Designing a helical minibinder against a beta-lactamase

The target was a protein annotated as a beta-lactamase. Its binding site was a mostly helical surface, where aromatic and aliphatic side chains lay among polar and charged ones, with a few loop residues also taking part.

Target sequence: MKNLIKNVWTVLMLLGLFVVTTTTNADLTISECSTGAECLDIGFQYGTGKGIKQDDFKAVKFYQKACDLKSGSGCFNLGLMYDTGKGIKQDDFKAVKFYQKACDLKSGSGCFNLGFMYDTGKGIKQDDFKAVKFYQKACDLKMDRVVLILGLCMTLARALNKMILKQ

Starting binder, an 83-residue miniprotein with three helices: DDDEEEAMEEVREFIERLIRKLDERPPSPAVDEAIEILEEGLERAKKGDTVAEVLFYLTNALNLVRDETEDILEEIEEEVKAE

In silico complex, binder last:
Amino acid sequence: MKNLIKNVWTVLMLLGLFVVTTTTNADLTISECSTGAECLDIGFQYGTGKGIKQDDFKAVKFYQKACDLKSGSGCFNLGLMYDTGKGIKQDDFKAVKFYQKACDLKSGSGCFNLGFMYDTGKGIKQDDFKAVKFYQKACDLKMDRVVLILGLCMTLARALNKMILKQ
Amino acid sequence: DDDEEEAMEEVREFIERLIRKLDERPPSPAVDEAIEILEEGLERAKKGDTVAEVLFYLTNALNLVRDETEDILEEIEEEVKAE
């Protein structure tokens, strides 16, 4: 009876150590980000498969965490995941919500996509005046990736103003 | 209309240069997907979609290749200046 109890305790201790080690590694992987920028980078790696196996569900989780930590780019990428249905159920209303948050956090891409949602009536009531407002705000924030195409922002704003005036 | 046509031509030319630069990069899932999105943007432009709609595809593609974007934009800028 004492030897059987000892053997059961030894097995439980080994299983306990294995589970703790595995859980600790998983927890460290999941919680390896404490800033919006760090969480964004992890989300981007999962979303693109750069350096790790692509996993859109994990990308969504890290983009949500980045957005909660006030990353404008995190909110923008979370909005894209809702817009496209990658890693989460497609939802235009939530895409608009997170593009608005991204725009409020000075994401030029967030403001541009919010303007596009107003322009097309996707997830929000169509409104040309708000579309132009948010496109202009995106250009003022230099839409990070397309800043070198400054003429396109000015031409886009003029084309949209002409559309509104025709209406 | 002339302003929108000029903007569309500028966007199309930029997308075409961007695809060429991405083709020069090592293959990766992100680069391959970005090229597919950009090619869809060019197809939409041919069908008479708006400049804003084509820019939506461009923005999505640039987000996928954000690590390469700064170098590619510098290379495109240098090419445009040399012309």
């Amino acid at each position: 009876m004492k030897n059987l109890i000892k053997n059961v305790w030894t097995v439980l201790m080994l299983l306990g150590l294995f589970v703790v080690t595995t859980t600790t590694n998983a927890d460290l992987t999941i919680s390896e980000c404490s800033t919006g920028a760090e969480c964004l980078d992890i989300g981007f790696q999962y979303g693109t498969g750069k350096g790790i196996k692509q996993d859109d569900f994990k990308a969504v989780k890290f983009y949500q965490k980045a957005c909660d930590l006030k990353s404008g780019s995190g909110c923008f990428n979370l909005g894209l995941m809702y817009d496209t249905g990658k890693g989460i159920k497609q939802d235009d209303f939530k895409a608009v919500k997170f593009y608005q948050k991204a725009c409020d956090l000075k994401s030029g891409s967030g403001c541009f996509n919010l303007g596009f949602m107003y322009d097309t009536g996707k997830g929000i009531k169509q409104d040309d005046f708000k579309a132009v407002k948010f496109y202009q705000k995106a250009c003022d924030l230099k839409m990070d990736r397309v800043v070198l195409i400054l003429g396109l922002c000015m031409t886009l704003a003029r084309a949209l103003n002409k559309m509104i005036l025709k209406q | 209309d002339d302003d929108e046509e000029e903007a569309m031509e500028e966007v199309r030319e930029f997308i075409e240069r961007l695809i060429r630069k991405l083709d020069e990069r090592p293959p990766s899932p992100a680069v391959d997907e970005a090229i597919e999105i950009l090619e869809e943007g060019l197809e939409r432009a041919k069908k008479g979609d708006t400049v804003a709609e084509v820019l939506f595809y461009l923005t999505n593609a640039l987000n996928l290749v954000r690590d390469e974007t700064e170098d590619i934009l510098e290379e495109i800028e240098e090419e445009v200046k040399a012309e």

All structures here were computed, and every effect on binding was a judgment drawn from a model's assessment of the interface, with nothing measured. Each round introduced mutations into the best binder so far, called the reference, and was compared with it.

Round 1 tested L64Q+R66P+E77N, all in the binder's third helix. L64 had grazed target F44 and T48, R66 had formed a salt bridge with target D41 and lain against F44, and E77 had no consistent partner. Predicted affinity fell sharply. The model could not place the binder reliably, leaving no new contacts to interpret. Proline lacks the backbone NH that a helix needs, making R66P a suspect, although the three mutations were not separated here.

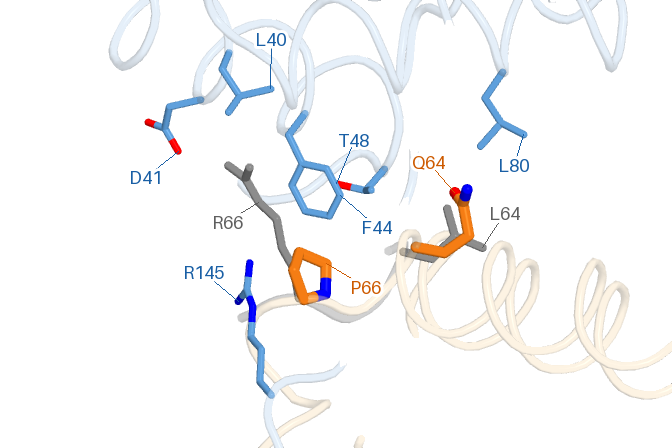
R66P and L64Q near target D41, F44 and T48, with old side chains in gray, new ones in orange and target residues in blue. Dashes in these pictures mark polar contacts in a single prediction; the description keeps to bonds found in a majority of the models.

Round 2 took R66P alone, again replacing the arginine that met target D41 and F44. The binder was predicted to bind worse, and its placement was again uncertain. Loss of the salt bridge, distortion of the helix or both could have been responsible. The drop was smaller than in round 1, suggesting that L64Q, E77N or both had added to that penalty.

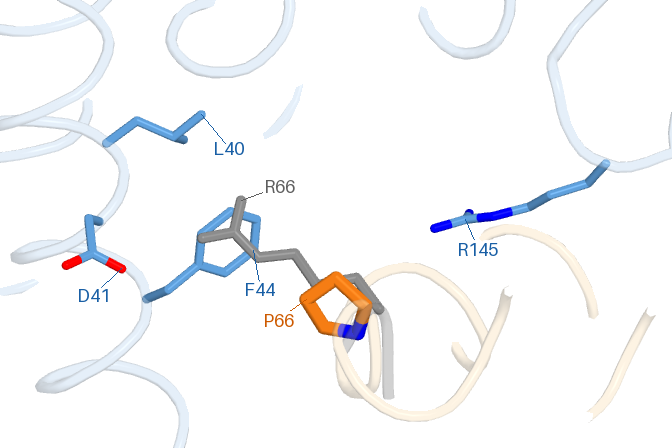
R66P with target L40, D41, F44 and R145.

Round 3 made A7D in the first helix, where the alanine had only brushed target L152 and T155. Predicted binding was essentially unchanged, and the reference stayed. The aspartate rested against T155 but found no salt bridge, so this position seemed to tolerate a charge without profiting from it.

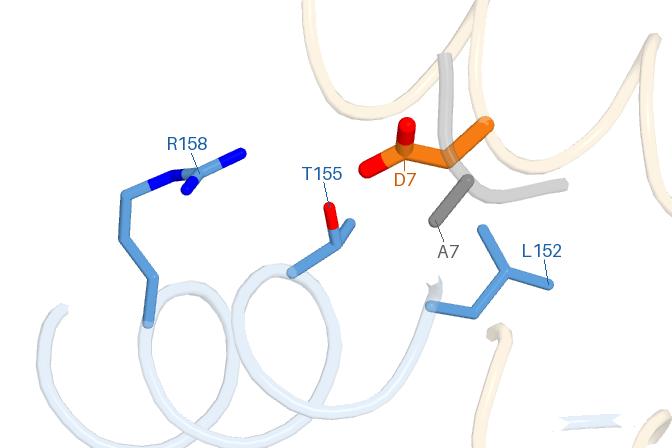
A7D with target L152, T155 and R158.

In round 4, N63L replaced a third-helix asparagine that had sat against target F76 and hydrogen-bonded to target N77. The modelled interaction became much weaker, with no dependable docking arrangement. Leucine is close to asparagine in size but its side chain cannot hydrogen-bond, so the amide's pairing with N77 was probably important.

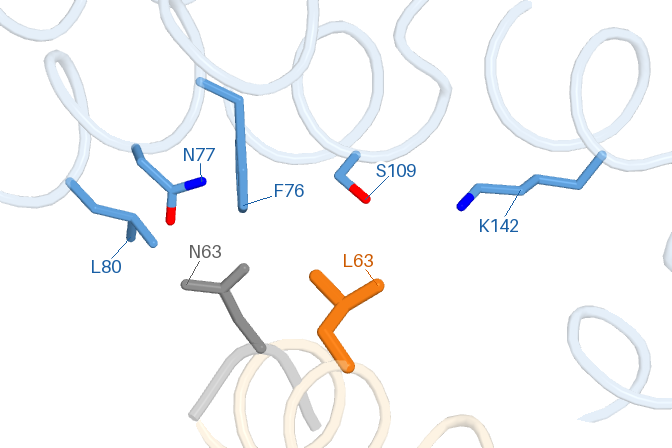
N63L with target F76, N77, L80 and S109.

Round 5 combined F56Y+T59I in the third helix. F56 had leaned on target N113 and F116, while T59 had made only glancing contact with target F76, F112, N113 and M143. The pair was predicted to boost binding and became the reference. Y56 kept the ring contacts and added a hydrogen bond to target D83, and I59 settled against F112. Binder L55 also reached target L152, and binder N60 hydrogen-bonded to N113. Both the added hydroxyl and the more hydrophobic residue at 59 plausibly helped, but their shares were unknown.

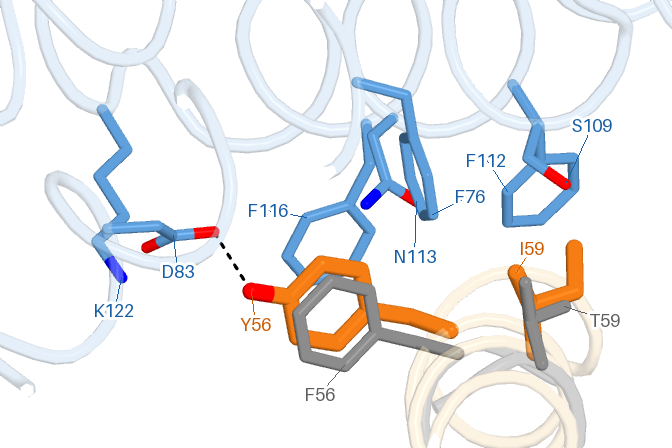
F56Y and T59I with target D83, F112, N113 and F116.

Round 6 tried R66L, at the arginine that paired with target D41 and covered F44. Predicted affinity fell. Leucine kept the F44 contact but lost the salt bridge. Because leucine suits a helix well, this pointed to the charge pair itself as valuable, a reading that also fitted R66P.

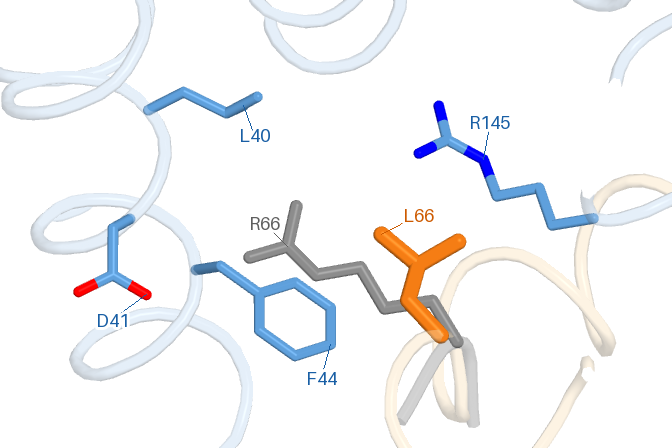
R66L with target L40, D41, F44 and R145.

Round 7 introduced A52P near the start of the third helix, where the alanine had touched target Y135. The binder was more likely to bind, by the model, and the mutation was carried forward. Proline retained Y135 and also met target L156. A helix's first turn accommodates proline far better than its middle does, and the ring probably filled this hydrophobic spot more fully than a methyl group.

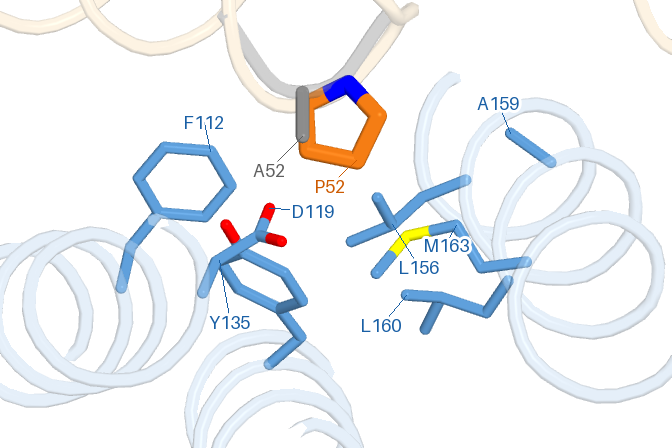
A52P with target Y135, L156, A159 and L160.

Round 8 paired Y56H+L64V. Y56 had bonded to target D83 and lain against N113 and F116, and L64 had skimmed target F44 and T48. The pair was predicted to diminish binding greatly. H56 still touched F116 and hydrogen-bonded to N113, but no longer reached D83, while V64 remained as marginal as the leucine. Binder L73 gained target I149, and binder V51 lost target A159. The missing D83 bond was a likely cause, though valine's poor helix propensity could also have contributed.

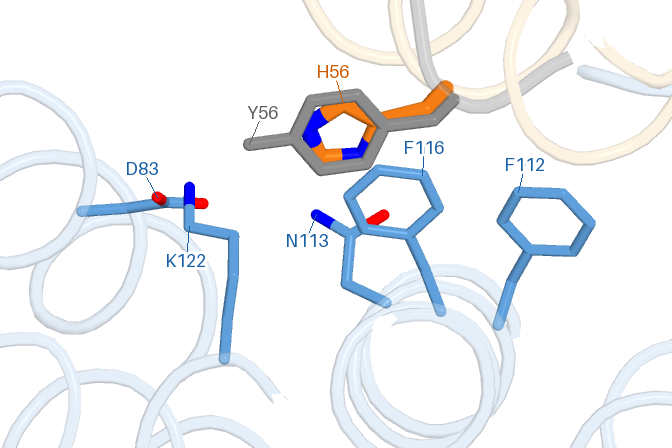
Y56H with target D83, F112, N113 and F116.

Round 9 tested D2Y+V51F. D2, at the binder's N-terminal end, had scarcely reached target K162, and V51, in the third helix, had rested on target A159. Predicted affinity held about level, so neither was kept. Y2 lay against target T155 and R158, and F51 against L152, T155 and L156. Binder V11 and I59 picked up target L152 and V147 respectively, while binder E10 lost a hydrogen bond to T155. The added aromatic contact brought no net benefit, for reasons the contacts did not reveal.

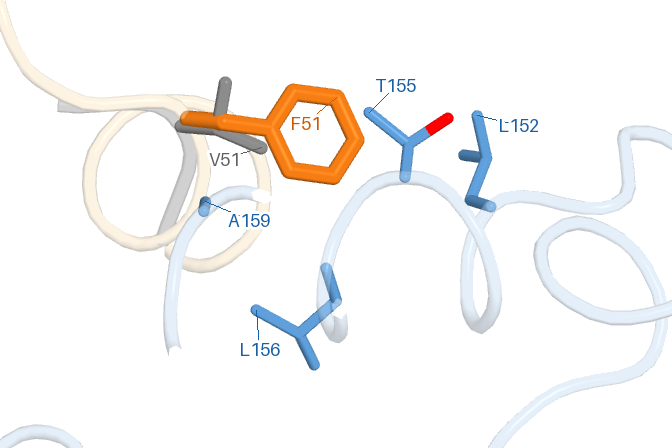
V51F with target L152, T155, L156 and A159.

Round 10 brought together R12K+E53K+L73M. R12, in the first helix, had no lasting contact with the target; in the third helix, E53 had touched target F116 and L73 target R145. The modelled interaction grew stronger, and all three entered the reference. K12 still had no partner, K53 lay along target F116 and T120, and M73 met target V146 and I149, although binder V51 lost target A159. Flexible methionine may have fitted the aliphatic patch better, and lysine may have suited the nearby target D119 better than glutamate did. None of the three was tested alone.

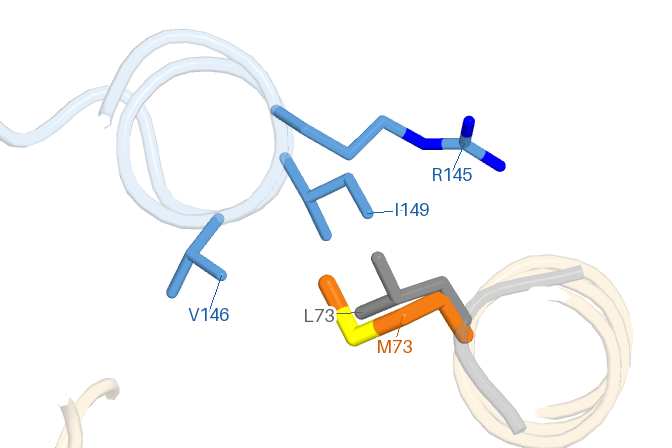
L73M with target R145, V146 and I149.

Round 11 made A7K+L64V. In this reference A7 touched target T155, and L64 lay at the fringe of target F44, T48 and K50. The binder was predicted to bind worse. K7 kept T155 and V64 still grazed F44 and T48, so the contacts explained little. A lysine near target R158 might have been unfavorable, or the beta-branched valine, also present in round 8, might have destabilized the helix.

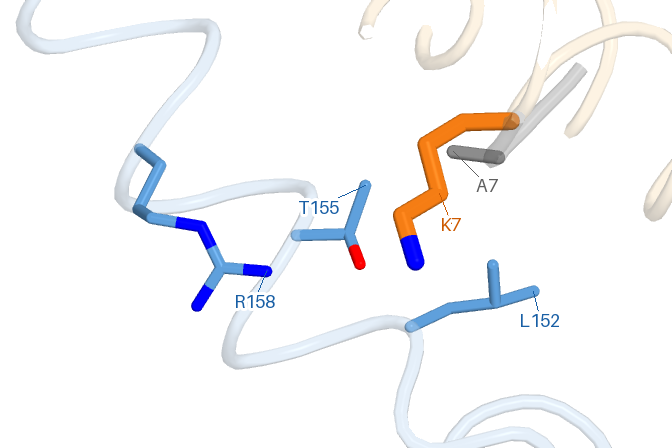
A7K with target L152, T155 and R158.

Round 12 substituted two tyrosines, P52Y+N63Y. P52 had nestled against target Y135 and L156, and N63 had contacted target F76 and bonded to N77. Predicted affinity dropped steeply. Y52 kept both partners, added target L160 and hydrogen-bonded to the backbone of L156 and L160. Y63 stayed on F76 but bonded to target S109 instead of N77, and binder L55 lost target L152. As with N63L, losing the asparagine's link to N77 was a plausible cause, though the bulk of either tyrosine could have disturbed the fit.

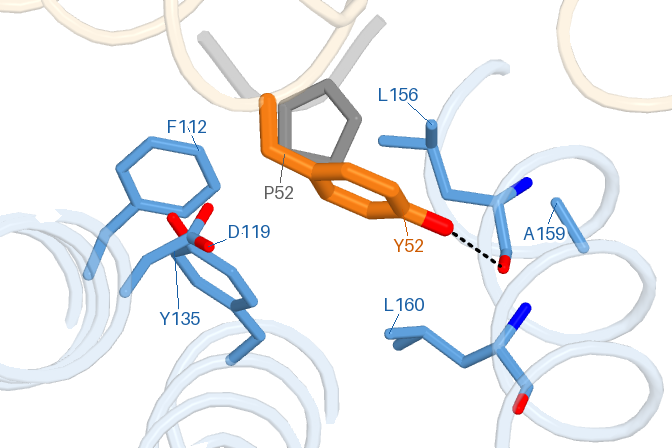
P52Y with target Y135, L156, A159 and L160.

Round 13 tried E4R+Y56F. E4, in the first helix, had lightly touched target A159, and Y56 had engaged target D83, N113 and F116. The binder was less likely to bind, by the model. F56 preserved the ring contacts without the D83 bond, and R4 lay against target K162 and K166, close to the latter's positive charge. Binder E10 gained a salt bridge to target R158, and binder V51 and L62 met target A159 and L148 respectively, but these did not compensate. The lost hydroxyl fitted rounds 5 and 8, although charge repulsion was also a credible explanation.

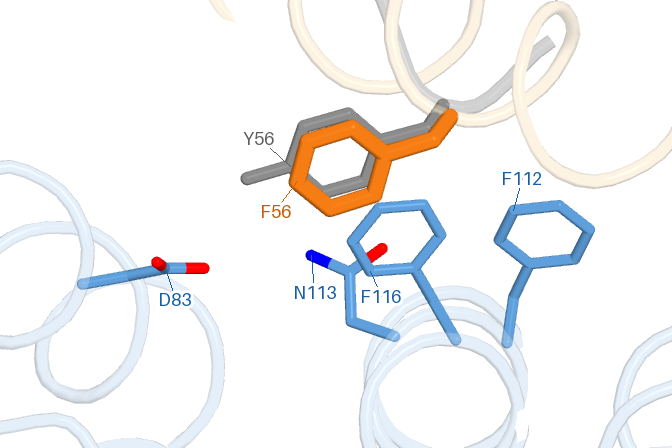
Y56F with target D83, F112, N113 and F116.

Round 14 tested L58Q+D67T in the third helix. L58 had made slight contact with target V146, and D67 had formed a salt bridge with target K50. The modelled interaction stayed about as strong, and the reference was retained. Q58 brushed target I149 and L152, and T67 hydrogen-bonded to K50. Binder K53 gained target D119, and binder I59 gained target V147. A neutral hydrogen bond apparently sufficed at 67, perhaps because binder E68 could also pair with K50.

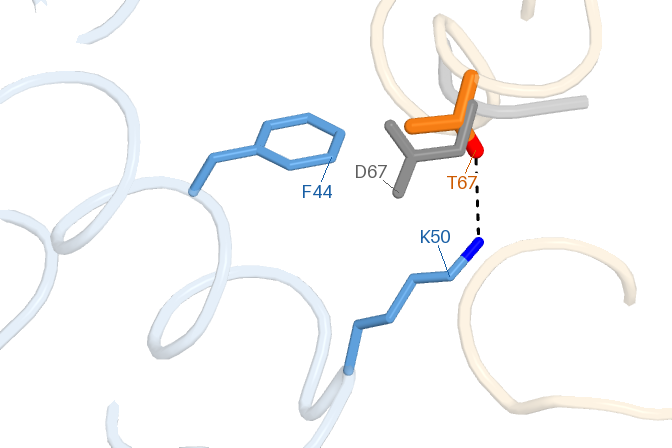
D67T with target F44 and K50.

Round 15 combined E10P+F14V in the first helix. E10 had lain at the edge of target L150 and L152, and F14 had sat against L150. The pair was predicted to boost binding and was kept. P10 skimmed target L152 and T155, while V14 touched both L150 and L152. Binder V51 regained target A159 and binder K53 met target D119, whereas binder A7 and L55 lost target T155 and L152 respectively. The smaller valine and a proline-induced bend may have reseated the first helix, but neither mutation was isolated.

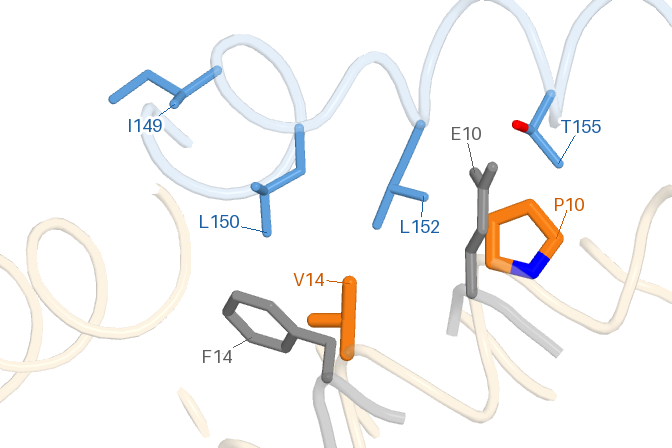
F14V and E10P with target I149, L150, L152 and T155.

The best design overall was that of round 15, carrying E10P+R12K+F14V+A52P+E53K+F56Y+T59I+L73M. It was predicted to bind far better than the starting binder, and the model was confident in its interface.

Final binder: DDDEEEAMEPVKEVIERLIRKLDERPPSPAVDEAIEILEEGLERAKKGDTVPKVLYYLINALNLVRDETEDIMEEIEEEVKAE

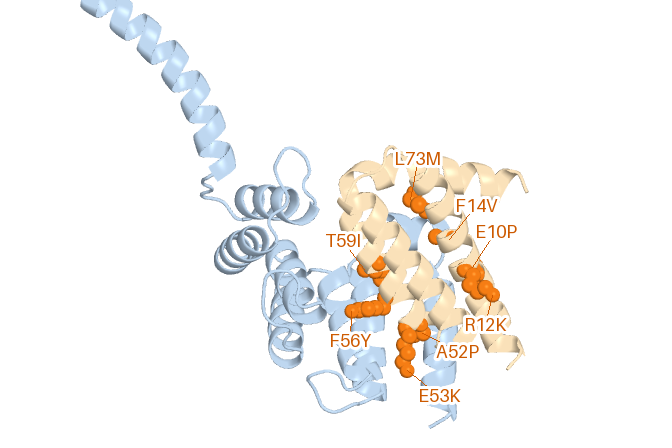
The final complex, with the target in pale blue, the binder in pale orange and side chains that differ from the start as orange spheres.

Overall, the predictions favored an interface carried by the binder's third helix, with specific polar anchors. Single mutations supported asparagine at 63 for target N77, arginine at 66 for target D41, and proline at 52 against target Y135 and L156. Combined mutations pointed, less directly, to tyrosine at 56 for target D83 and F116, and to aliphatic side chains on hydrophobic patches: isoleucine at 59 on target F112, methionine at 73 by target V146, and valine at 14 on target L150 and L152. The best design also had P10 and K53, and kept acidic residues at 3, 33, 67 and 68 facing target lysines, although 67 appeared to tolerate threonine.

The predictions argued against replacing N63 or R66, and against proline at 66. With less certainty, they disfavored removing the hydroxyl of Y56, substituting L64, and placing positive charge at 4 or 7 near the target's basic residues. Extra aromatic bulk at 2, 51 or 52 added contacts, but no design carrying it was predicted to bind better.